# Substitutions in a nanobody against a bacterial cytoplasmic protein

The target, a bacterial cytoplasmic protein: MSRTLREQLAVQVVIKEIQEAYRQRKLIKTGDCIDDMLRDSLFEADVEKVILNATSIEKVMPATSSRASSPKNTHYVIPGESTKCIKIFCKVCSNYHPETGEFMMWRLTSFCISK

The starting nanobody, numbered sequentially along its chain: EVQLVESGGGLVQPGGSLRLSCAASGFSLSSSLSIGWVRRAPGKGEELVARINVSIGLTSYADSVKGRFTISADISKNTAYLQMNSLRVEDTAVYYCARLNLPPPFGGPYFDYWGQGTLVTVSS

In silico complex, binder last:
Amino acid sequence: MSRTLREQLAVQVVIKEIQEAYRQRKLIKTGDCIDDMLRDSLFEADVEKVILNATSIEKVMPATSSRASSPKNTHYVIPGESTKCIKIFCKVCSNYHPETGEFMMWRLTSFCISK
Amino acid sequence: EVQLVESGGGLVQPGGSLRLSCAASGFSLSSSLSIGWVRRAPGKGEELVARINVSIGLTSYADSVKGRFTISADISKNTAYLQMNSLRVEDTAVYYCARLNLPPPFGGPYFDYWGQGTLVTVSS
Repeated sequence: MSRTLREQLAVQVVIKEIQEAYRQRKLIKTGDCIDDMLRDSLFEADVEKVILNATSIEKVMPATSSRASSPKNTHYVIPGESTKCIKIFCKVCSNYHPETGEFMMWRLTSFCISK
Repeated sequence: EVQLVESGGGLVQPGGSLRLSCAASGFSLSSSLSIGWVRRAPGKGEELVARINVSIGLTSYADSVKGRFTISADISKNTAYLQMNSLRVEDTAVYYCARLNLPPPFGGPYFDYWGQGTLVTVSS
């Protein structure tokens, strides 16, 4: 019971962290994210809506790419809809320095229409 | 050994100010995703009051304290602070400093280390 409440608080911290990174222009789009958006005709207003309206995290996954800079790097899937109410797959990654373990940045790694 | 030690609590009148400190040891504040202040009032659940990502300076606040409380950190002292202004009786609580971390794969985010708590009493 108390662990569940503390888990909810921790999730809210992650959501507010991502939202504040977006507001301060510290949520950096990857090349793959930009390619997704071009392919699906998604724009900055769609990103803003999904990120700033976020209230939950659908899935949390370790980064498994061979290009991951640190084993601490973590992907967060955020449920949301475009400005035209189309379901969006939105994935954000926390990146850490591999040697020092210091937090480095937030990246928006996927932003596309859900299949 | 990881430790978080709070200080600065006390008795204050409504409208007054207090500054809480959270001294961290055993890790750098910049290596955590977030350091947060959580408060527990008598007979109530826990509320996240404020948090900071020290590495890139991102902060956020509960609506109940926004505009009155300010979270900050001094990396050289490995210490986080909560400046509490315009205090109200409703702010009376034990205030805990807590570190947010991420568990190994398949776990969600959680607070893995907590301080002992410092009591703030706002009373006329």

All structures and outcomes here were model predictions, and none was tested experimentally.

## L58F/L102V

The L58F/L102V substitutions sharply decreased the binder's predicted affinity. In the starting design, which remained the template, L58 of CDR2 lay against target helix residues E17, E20, A21 and Q24, while L102 of CDR3 only grazed target K72, T74 and Y96. The variant could not be placed reliably, so neither the aromatic ring nor the shorter valine could be singled out.

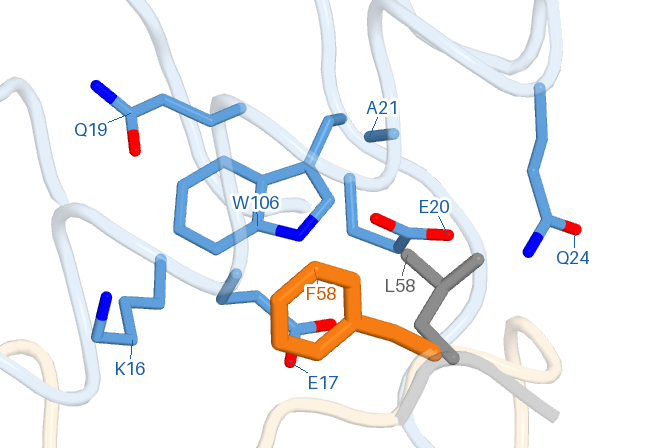
L58F laid onto the template's pose near target E17, E20, A21 and Q24, with the old side chain gray, the new one orange and target residues blue. Each close-up shows one of several predicted models, with close polar atoms joined by dashes; the text counts only contacts that most of the models share.

## I56L/L58F

The sequence containing I56L/L58F was predicted to bind much more loosely. L56 still touched target F103, but the backbone hydrogen bond from I56 to target K26 was gone, and F58 reached K26 while leaving target E17. Binder L48 and N53 also lost their packing on target V13 and F103, respectively, suggesting a disturbance beyond the substituted sites.

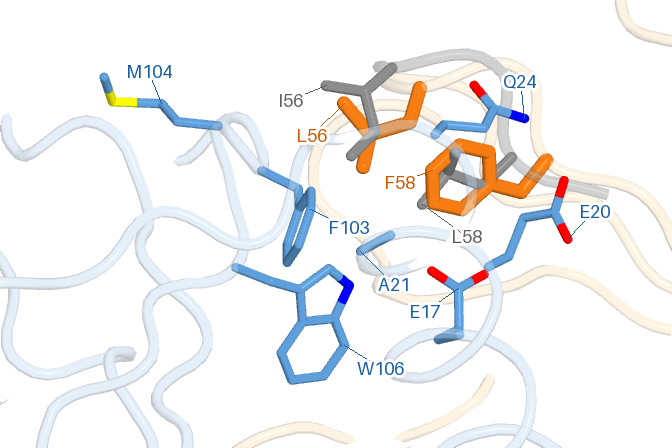
I56L/L58F beside target E17, E20, A21, Q24 and F103.

## I56L

Relative to the template, I56L alone made the modelled interaction far weaker. Where I56 had engaged target F103 and K26, the leucine variant had no dependable placement. Moving the side-chain branch was thus enough to do harm in this background, perhaps because the β-branched isoleucine helped shape CDR2.

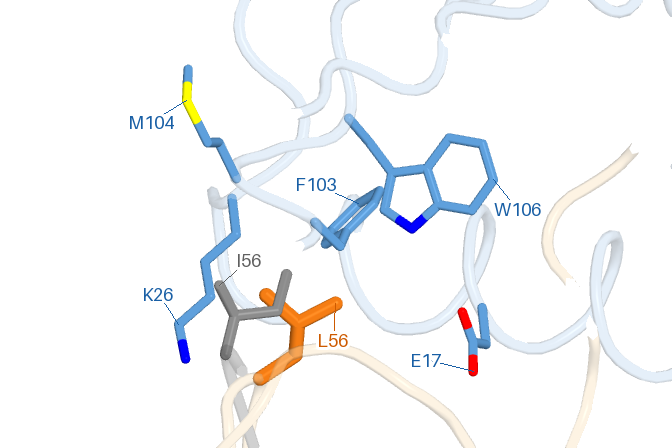
I56L near target K26, F103 and W106.

## P109D

Within CDR3, P109D greatly decreased the computed affinity. The proline had rested on target A10, V11 and V14, a nonpolar patch with little to offer a carboxylate. No convincing complex emerged, but the cost of burying a charge and the loss of proline's rigidity were both plausible causes.

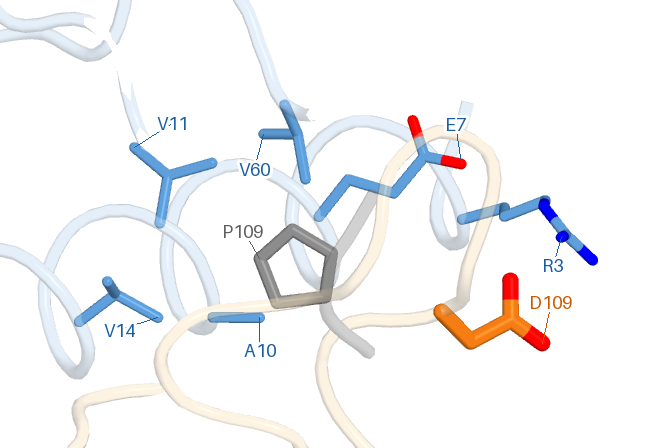
P109D laid onto the template's pose beside target A10, V11 and V14.

## L58F/F106Y

The L58F/F106Y variant was expected to bind far more loosely. Binder L58 had packed along the target helix from E17 to Q24, whereas F106 in CDR3 had no consistent partner. With the variant's position uncertain, the contacts could not separate the added bulk at 58 from the added hydroxyl at 106.

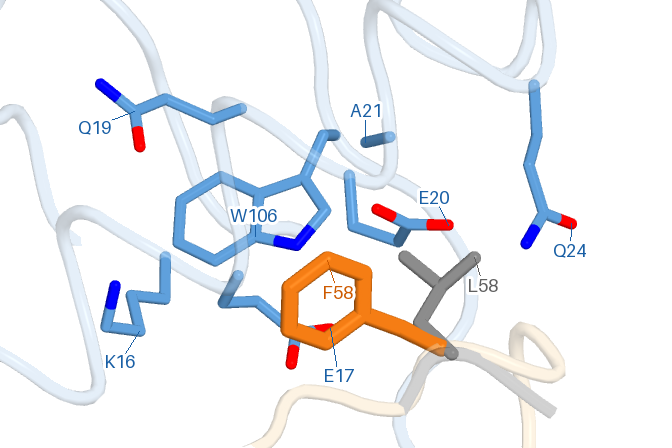
L58F laid onto the template's pose near target E17, E20, A21 and Q24.

## S32V

S32V in CDR1 made the predicted interaction stronger, and this variant became the template. Serine had only brushed target F103, and valine only brushed target Y96 and F103, so direct contact explained little. New packing appeared in the framework, from E46 to target L5 and from L48 to target Q12 and K16. Valine may have settled CDR1 and shifted how the whole domain sat.

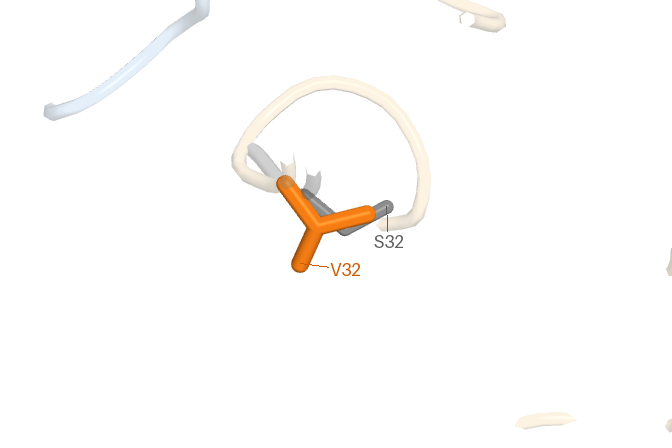
S32V, with no target residue close enough to be drawn.

## L33A/N53Y

Together, L33A/N53Y steeply decreased the modelled affinity and left no trustworthy binding geometry. Binder L33 had nestled against target F103 and W106, and N53 had hydrogen-bonded to target E17 while packing on E17 and F103. Alanine probably gave up hydrophobic contact and tyrosine may have crowded a polar site, though their shares were unknown.

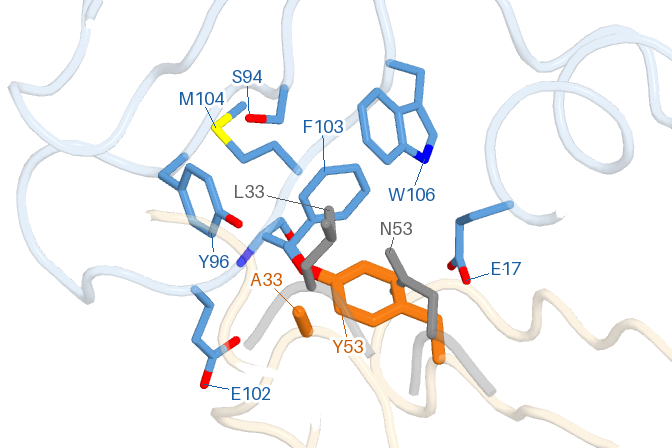
L33A/N53Y among target E17, Y96, F103 and W106.

## S55N/P105M

The sequence containing S55N/P105M was computed to bind much more loosely. N55 preserved serine's packing on target F103 and its hydrogen bond to that residue's backbone. In CDR3, however, M105 found no lasting replacement for proline's contact with target P62, and framework V38, E46 and L48 each lost a contact. A more flexible loop may have contributed, but asparagine could not be cleared.

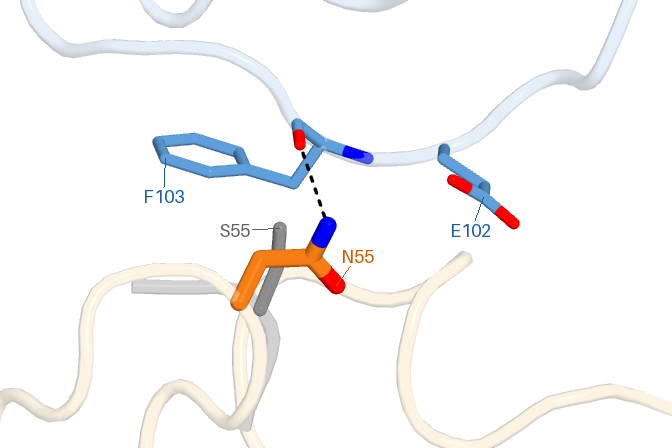
S55N beside target E102 and F103.

## P109F

Relative to the template, P109F made the predicted interaction weaker. The phenyl ring kept target V14 and reached Y76 but gave up A10 and V11, while binder S30, E46 and L48 each shed a contact. Hydrophobicity alone seemed insufficient here, and proline's compact ring probably fitted the helix better.

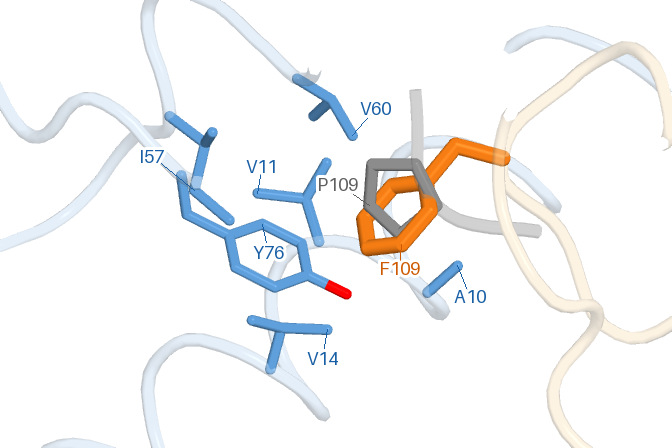
P109F near target A10, V11, V14 and Y76.

## I56R/L102I

The I56R/L102I pair greatly decreased the expected affinity, and the variant could not be positioned with confidence. In the template, I56 contacted target F103 and K26, and L102 leaned on target K72. A long cation near K26 might have been unfavorable, but the altered branching at binder position 102 could also have mattered.

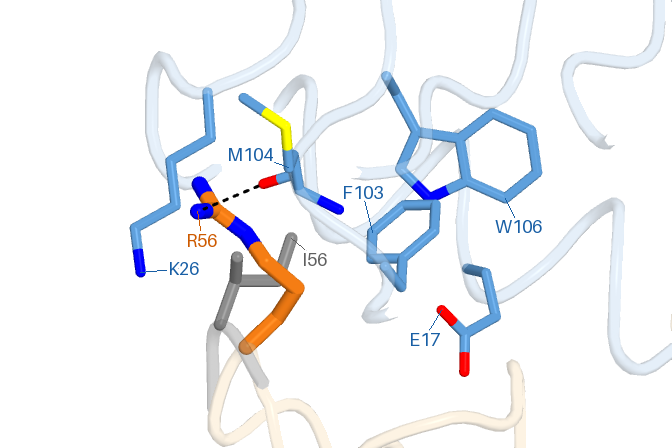
I56R near target E17, K26 and F103.

## L33K

With L33K, the nanobody was predicted to bind far more loosely. No reliable arrangement was found for the variant. Leucine had sat against the rings of target F103 and W106, where lysine would presumably have paid to desolvate its charge, even with target E17 nearby.

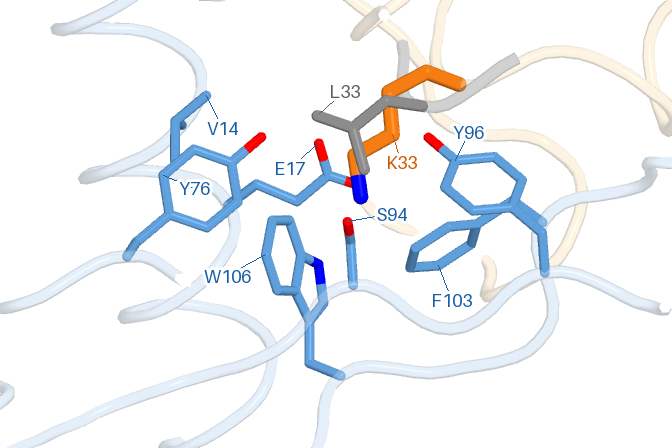
L33K among target E17, Y96, F103 and W106.

## F111W

F111W made the computed interaction weaker. This CDR3 phenylalanine had covered target L9, A10 and V13, and tryptophan held only the last two. Binder L58 gained target E17, but framework contacts with target L5, L9 and Q12 disappeared, as though the larger indole had nudged the framework off the helix.

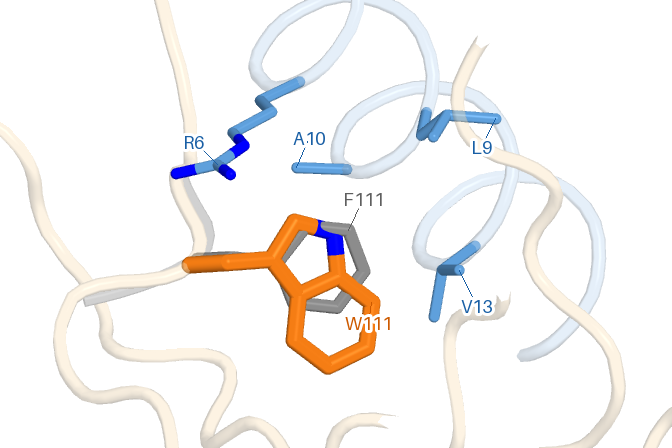
F111W beside target R6, L9, A10 and V13.

## L102Y/P109W

Within CDR3, L102Y/P109W decreased the predicted affinity. Y102 packed against target K72 as leucine had, but W109 abandoned target A10, V11 and V14 and merely skimmed E7. Binder P103 picked up target V60. Losing the proline's patch was the likelier cause, consistent with P109F, although the tyrosine was not tested separately.

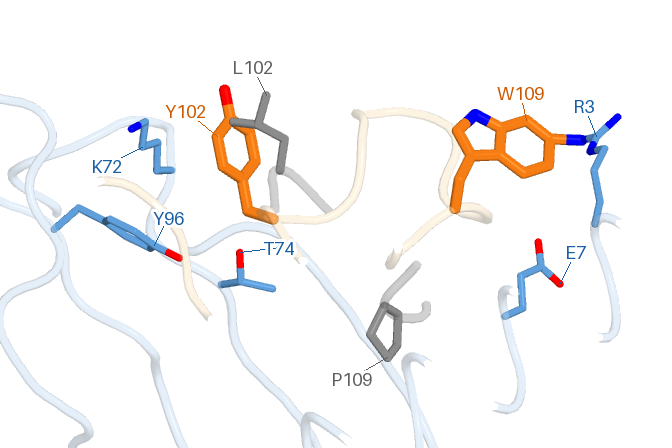
L102Y/P109W near target E7, K72, T74 and Y96, with the old binder laid onto the new pose.

## S31Y/L58Q

The sequence containing S31Y/L58Q was modelled as binding much more loosely. Y31 exchanged serine's backbone hydrogen bond to target K72 for packing on target E102. Q58 hydrogen-bonded to target E17 and A21 but left Q24, and binder S34 gained a hydrogen bond to E17 as N53 lost its packing there. The new polar contacts apparently did not repay these losses and the cost of desolvation.

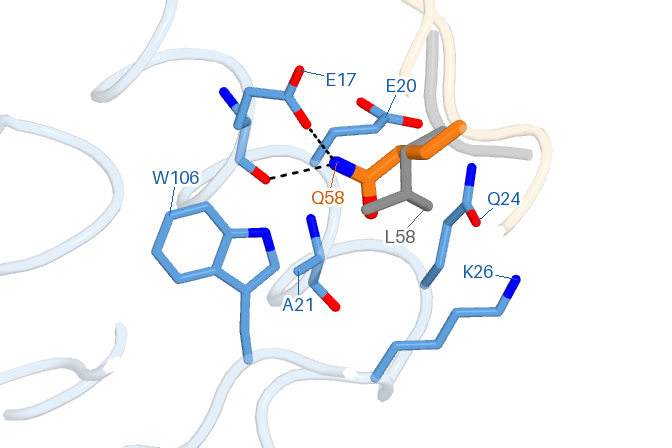
L58Q beside target E17, E20, A21 and Q24.

## L58F/N101D

Relative to the template, L58F/N101D made the predicted interaction stronger, and both substitutions were carried forward with S32V. F58 retained leucine's contacts with target E20, A21 and Q24 and added E17 and K26, its ring plausibly lying along their aliphatic portions. Binder N101 had grazed target K72, while D101 had no steady partner. Binder P103 and Y110 gained target V60 and E7, respectively, and L48 lost target Q12, V13 and K16. Since earlier combinations with L58F had fared badly, the gain may have depended on V32 or D101.

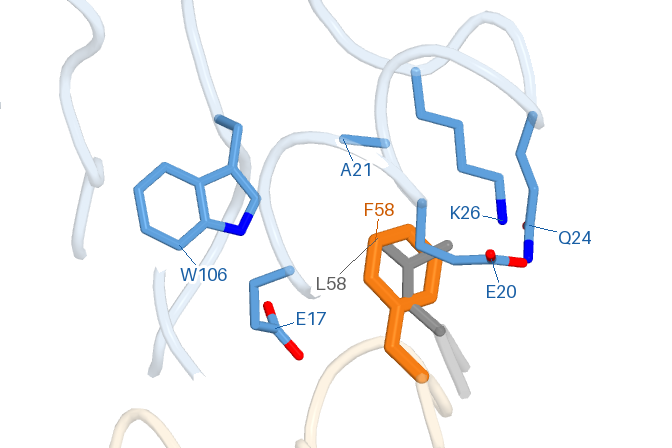
L58F beside target E17, E20, A21, Q24 and K26.

## L33V/S55R

The L33V/S55R substitutions sharply decreased the computed affinity, leaving the binding mode unresolved. Both original residues had engaged target F103, L33 by packing that extended to target W106, and S55 by packing and a hydrogen bond to its backbone. Valine may have been too short, arginine too bulky, or both.

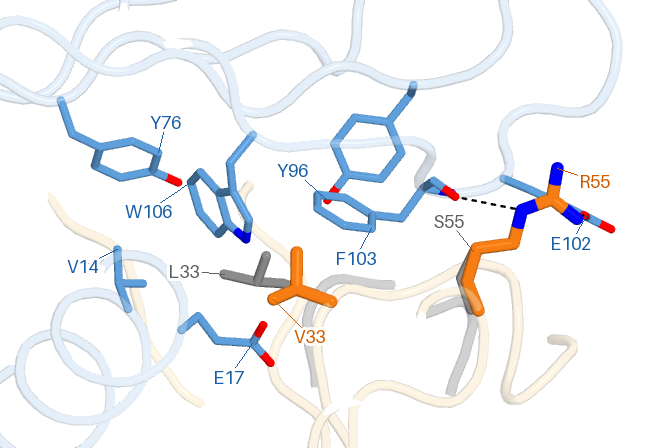
L33V/S55R near target Y96, E102, F103 and W106.

## F58I

The F58I variant was predicted to bind more loosely. Isoleucine kept most of the ring's partners but missed target Q24. Binder I56 regained its backbone hydrogen bond to target K26, yet CDR3 lost packing on target V60, K72 and Y96. This single substitution supported a contribution from F58 itself, probably through its broader surface.

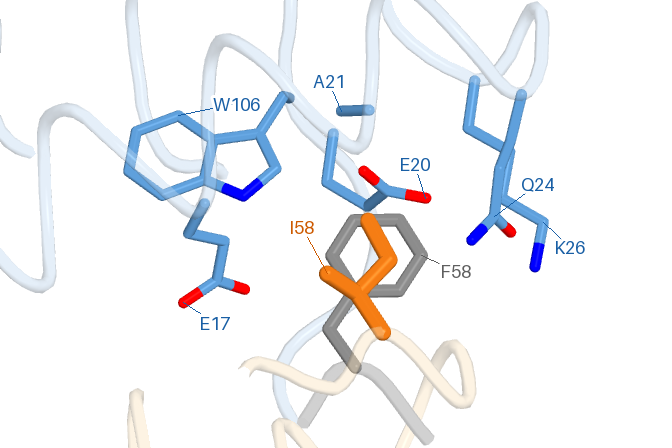
F58I beside target E17, E20, A21, Q24 and K26.

## F111I

F111I made the modelled interaction weaker. In this template F111 touched target L9 and A10, and isoleucine reached only L9. Binder V38 gained target M1, while P103 of the binder lost target V60. With both a larger and a smaller replacement disfavored, phenylalanine appeared well matched to this helix face.

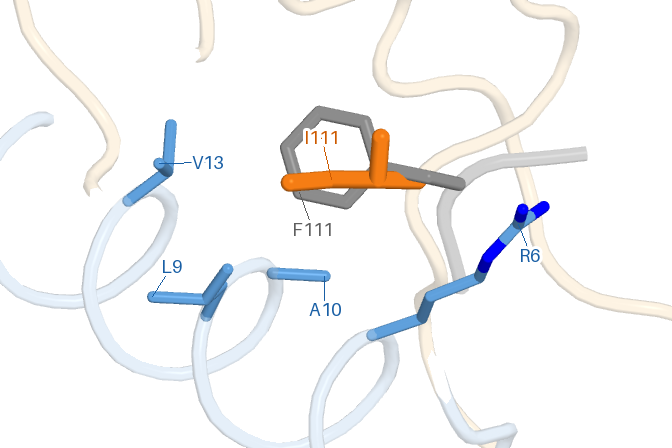
F111I beside target R6, L9, A10 and V13.

## I56L/L102V

Within the binder, I56L/L102V increased the predicted affinity, and both substitutions were kept. L56 packed on target F103 as isoleucine had. L102 had pressed against target K72 and Y96, whereas V102 only skirted them, along with T74 and Y76. Binder D101 now formed a salt bridge with target K72, and binder F106 gained target V60 and M61, although binder P103 and P109 lost some packing.

The smaller valine may have let CDR3 rearrange. I56L had been damaging alone, but this template already lacked the hydrogen bond from I56 to target K26, so perhaps there was less to lose. Neither substitution was isolated in this background.

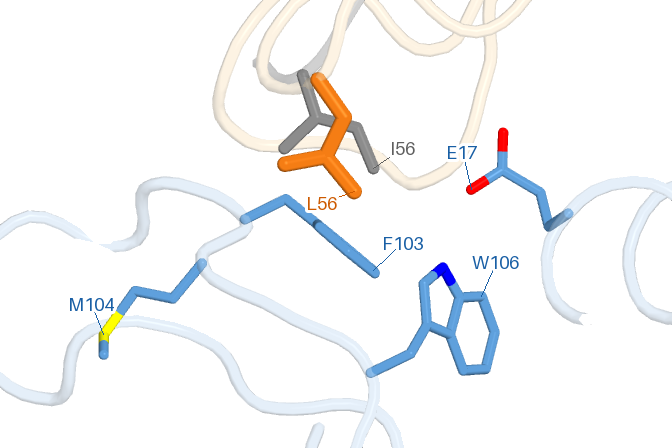
I56L near target E17, F103, M104 and W106.

## S32V/I56L/L58F/N101D/L102V and what the target favored

The best design overall, predicted to be far better than the start, had this sequence: EVQLVESGGGLVQPGGSLRLSCAASGFSLSSVLSIGWVRRAPGKGEELVARINVSLGFTSYADSVKGRFTISADISKNTAYLQMNSLRVEDTAVYYCARLDVPPPFGGPYFDYWGQGTLVTVSS

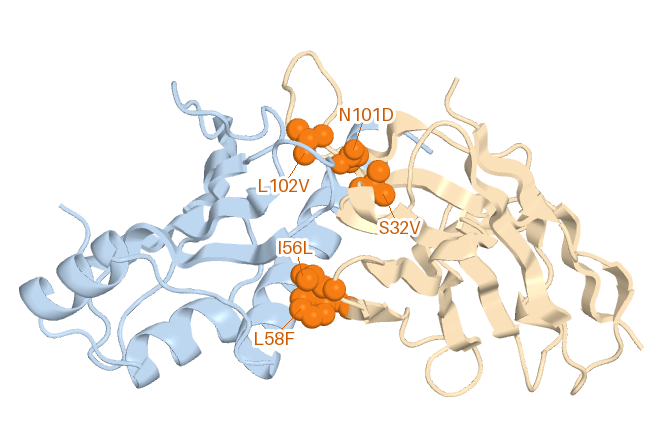
The whole final complex, with the target pale blue, the binder pale orange and side chains that differ from the start as orange spheres.

In this confidently modelled complex, the predictions favored well-fitted nonpolar side chains along the target's helical surface. Binder L100, P109 and F111 covered target L9, A10, V13 and V14, and F58 spanned target E17 to K26. Binder F106 lay on target V60, M61, P62 and T74, and L56 on target F103.

Polar anchors completed the interface. Binder R51 and N53 held target E17, against which L33 now packed, while S30 and the small S55 hydrogen-bonded to the backbone of target F103. Binder E46 and D101 formed salt bridges with target R6 and K72, respectively. Valines at binder positions 32 and 102 seemed to act indirectly, the latter favored only in combination.

The predictions argued against lysine at binder position 33, aspartate or a large aromatic at 109, isoleucine at 58, and resizing F111. Combinations that enlarged binder S31, N53 or S55 also fared poorly. Preferences at positions 56, 58 and 102 depended on the surrounding sequence, so the predictions favored keeping L56, F58 and V102 together with V32 and D101.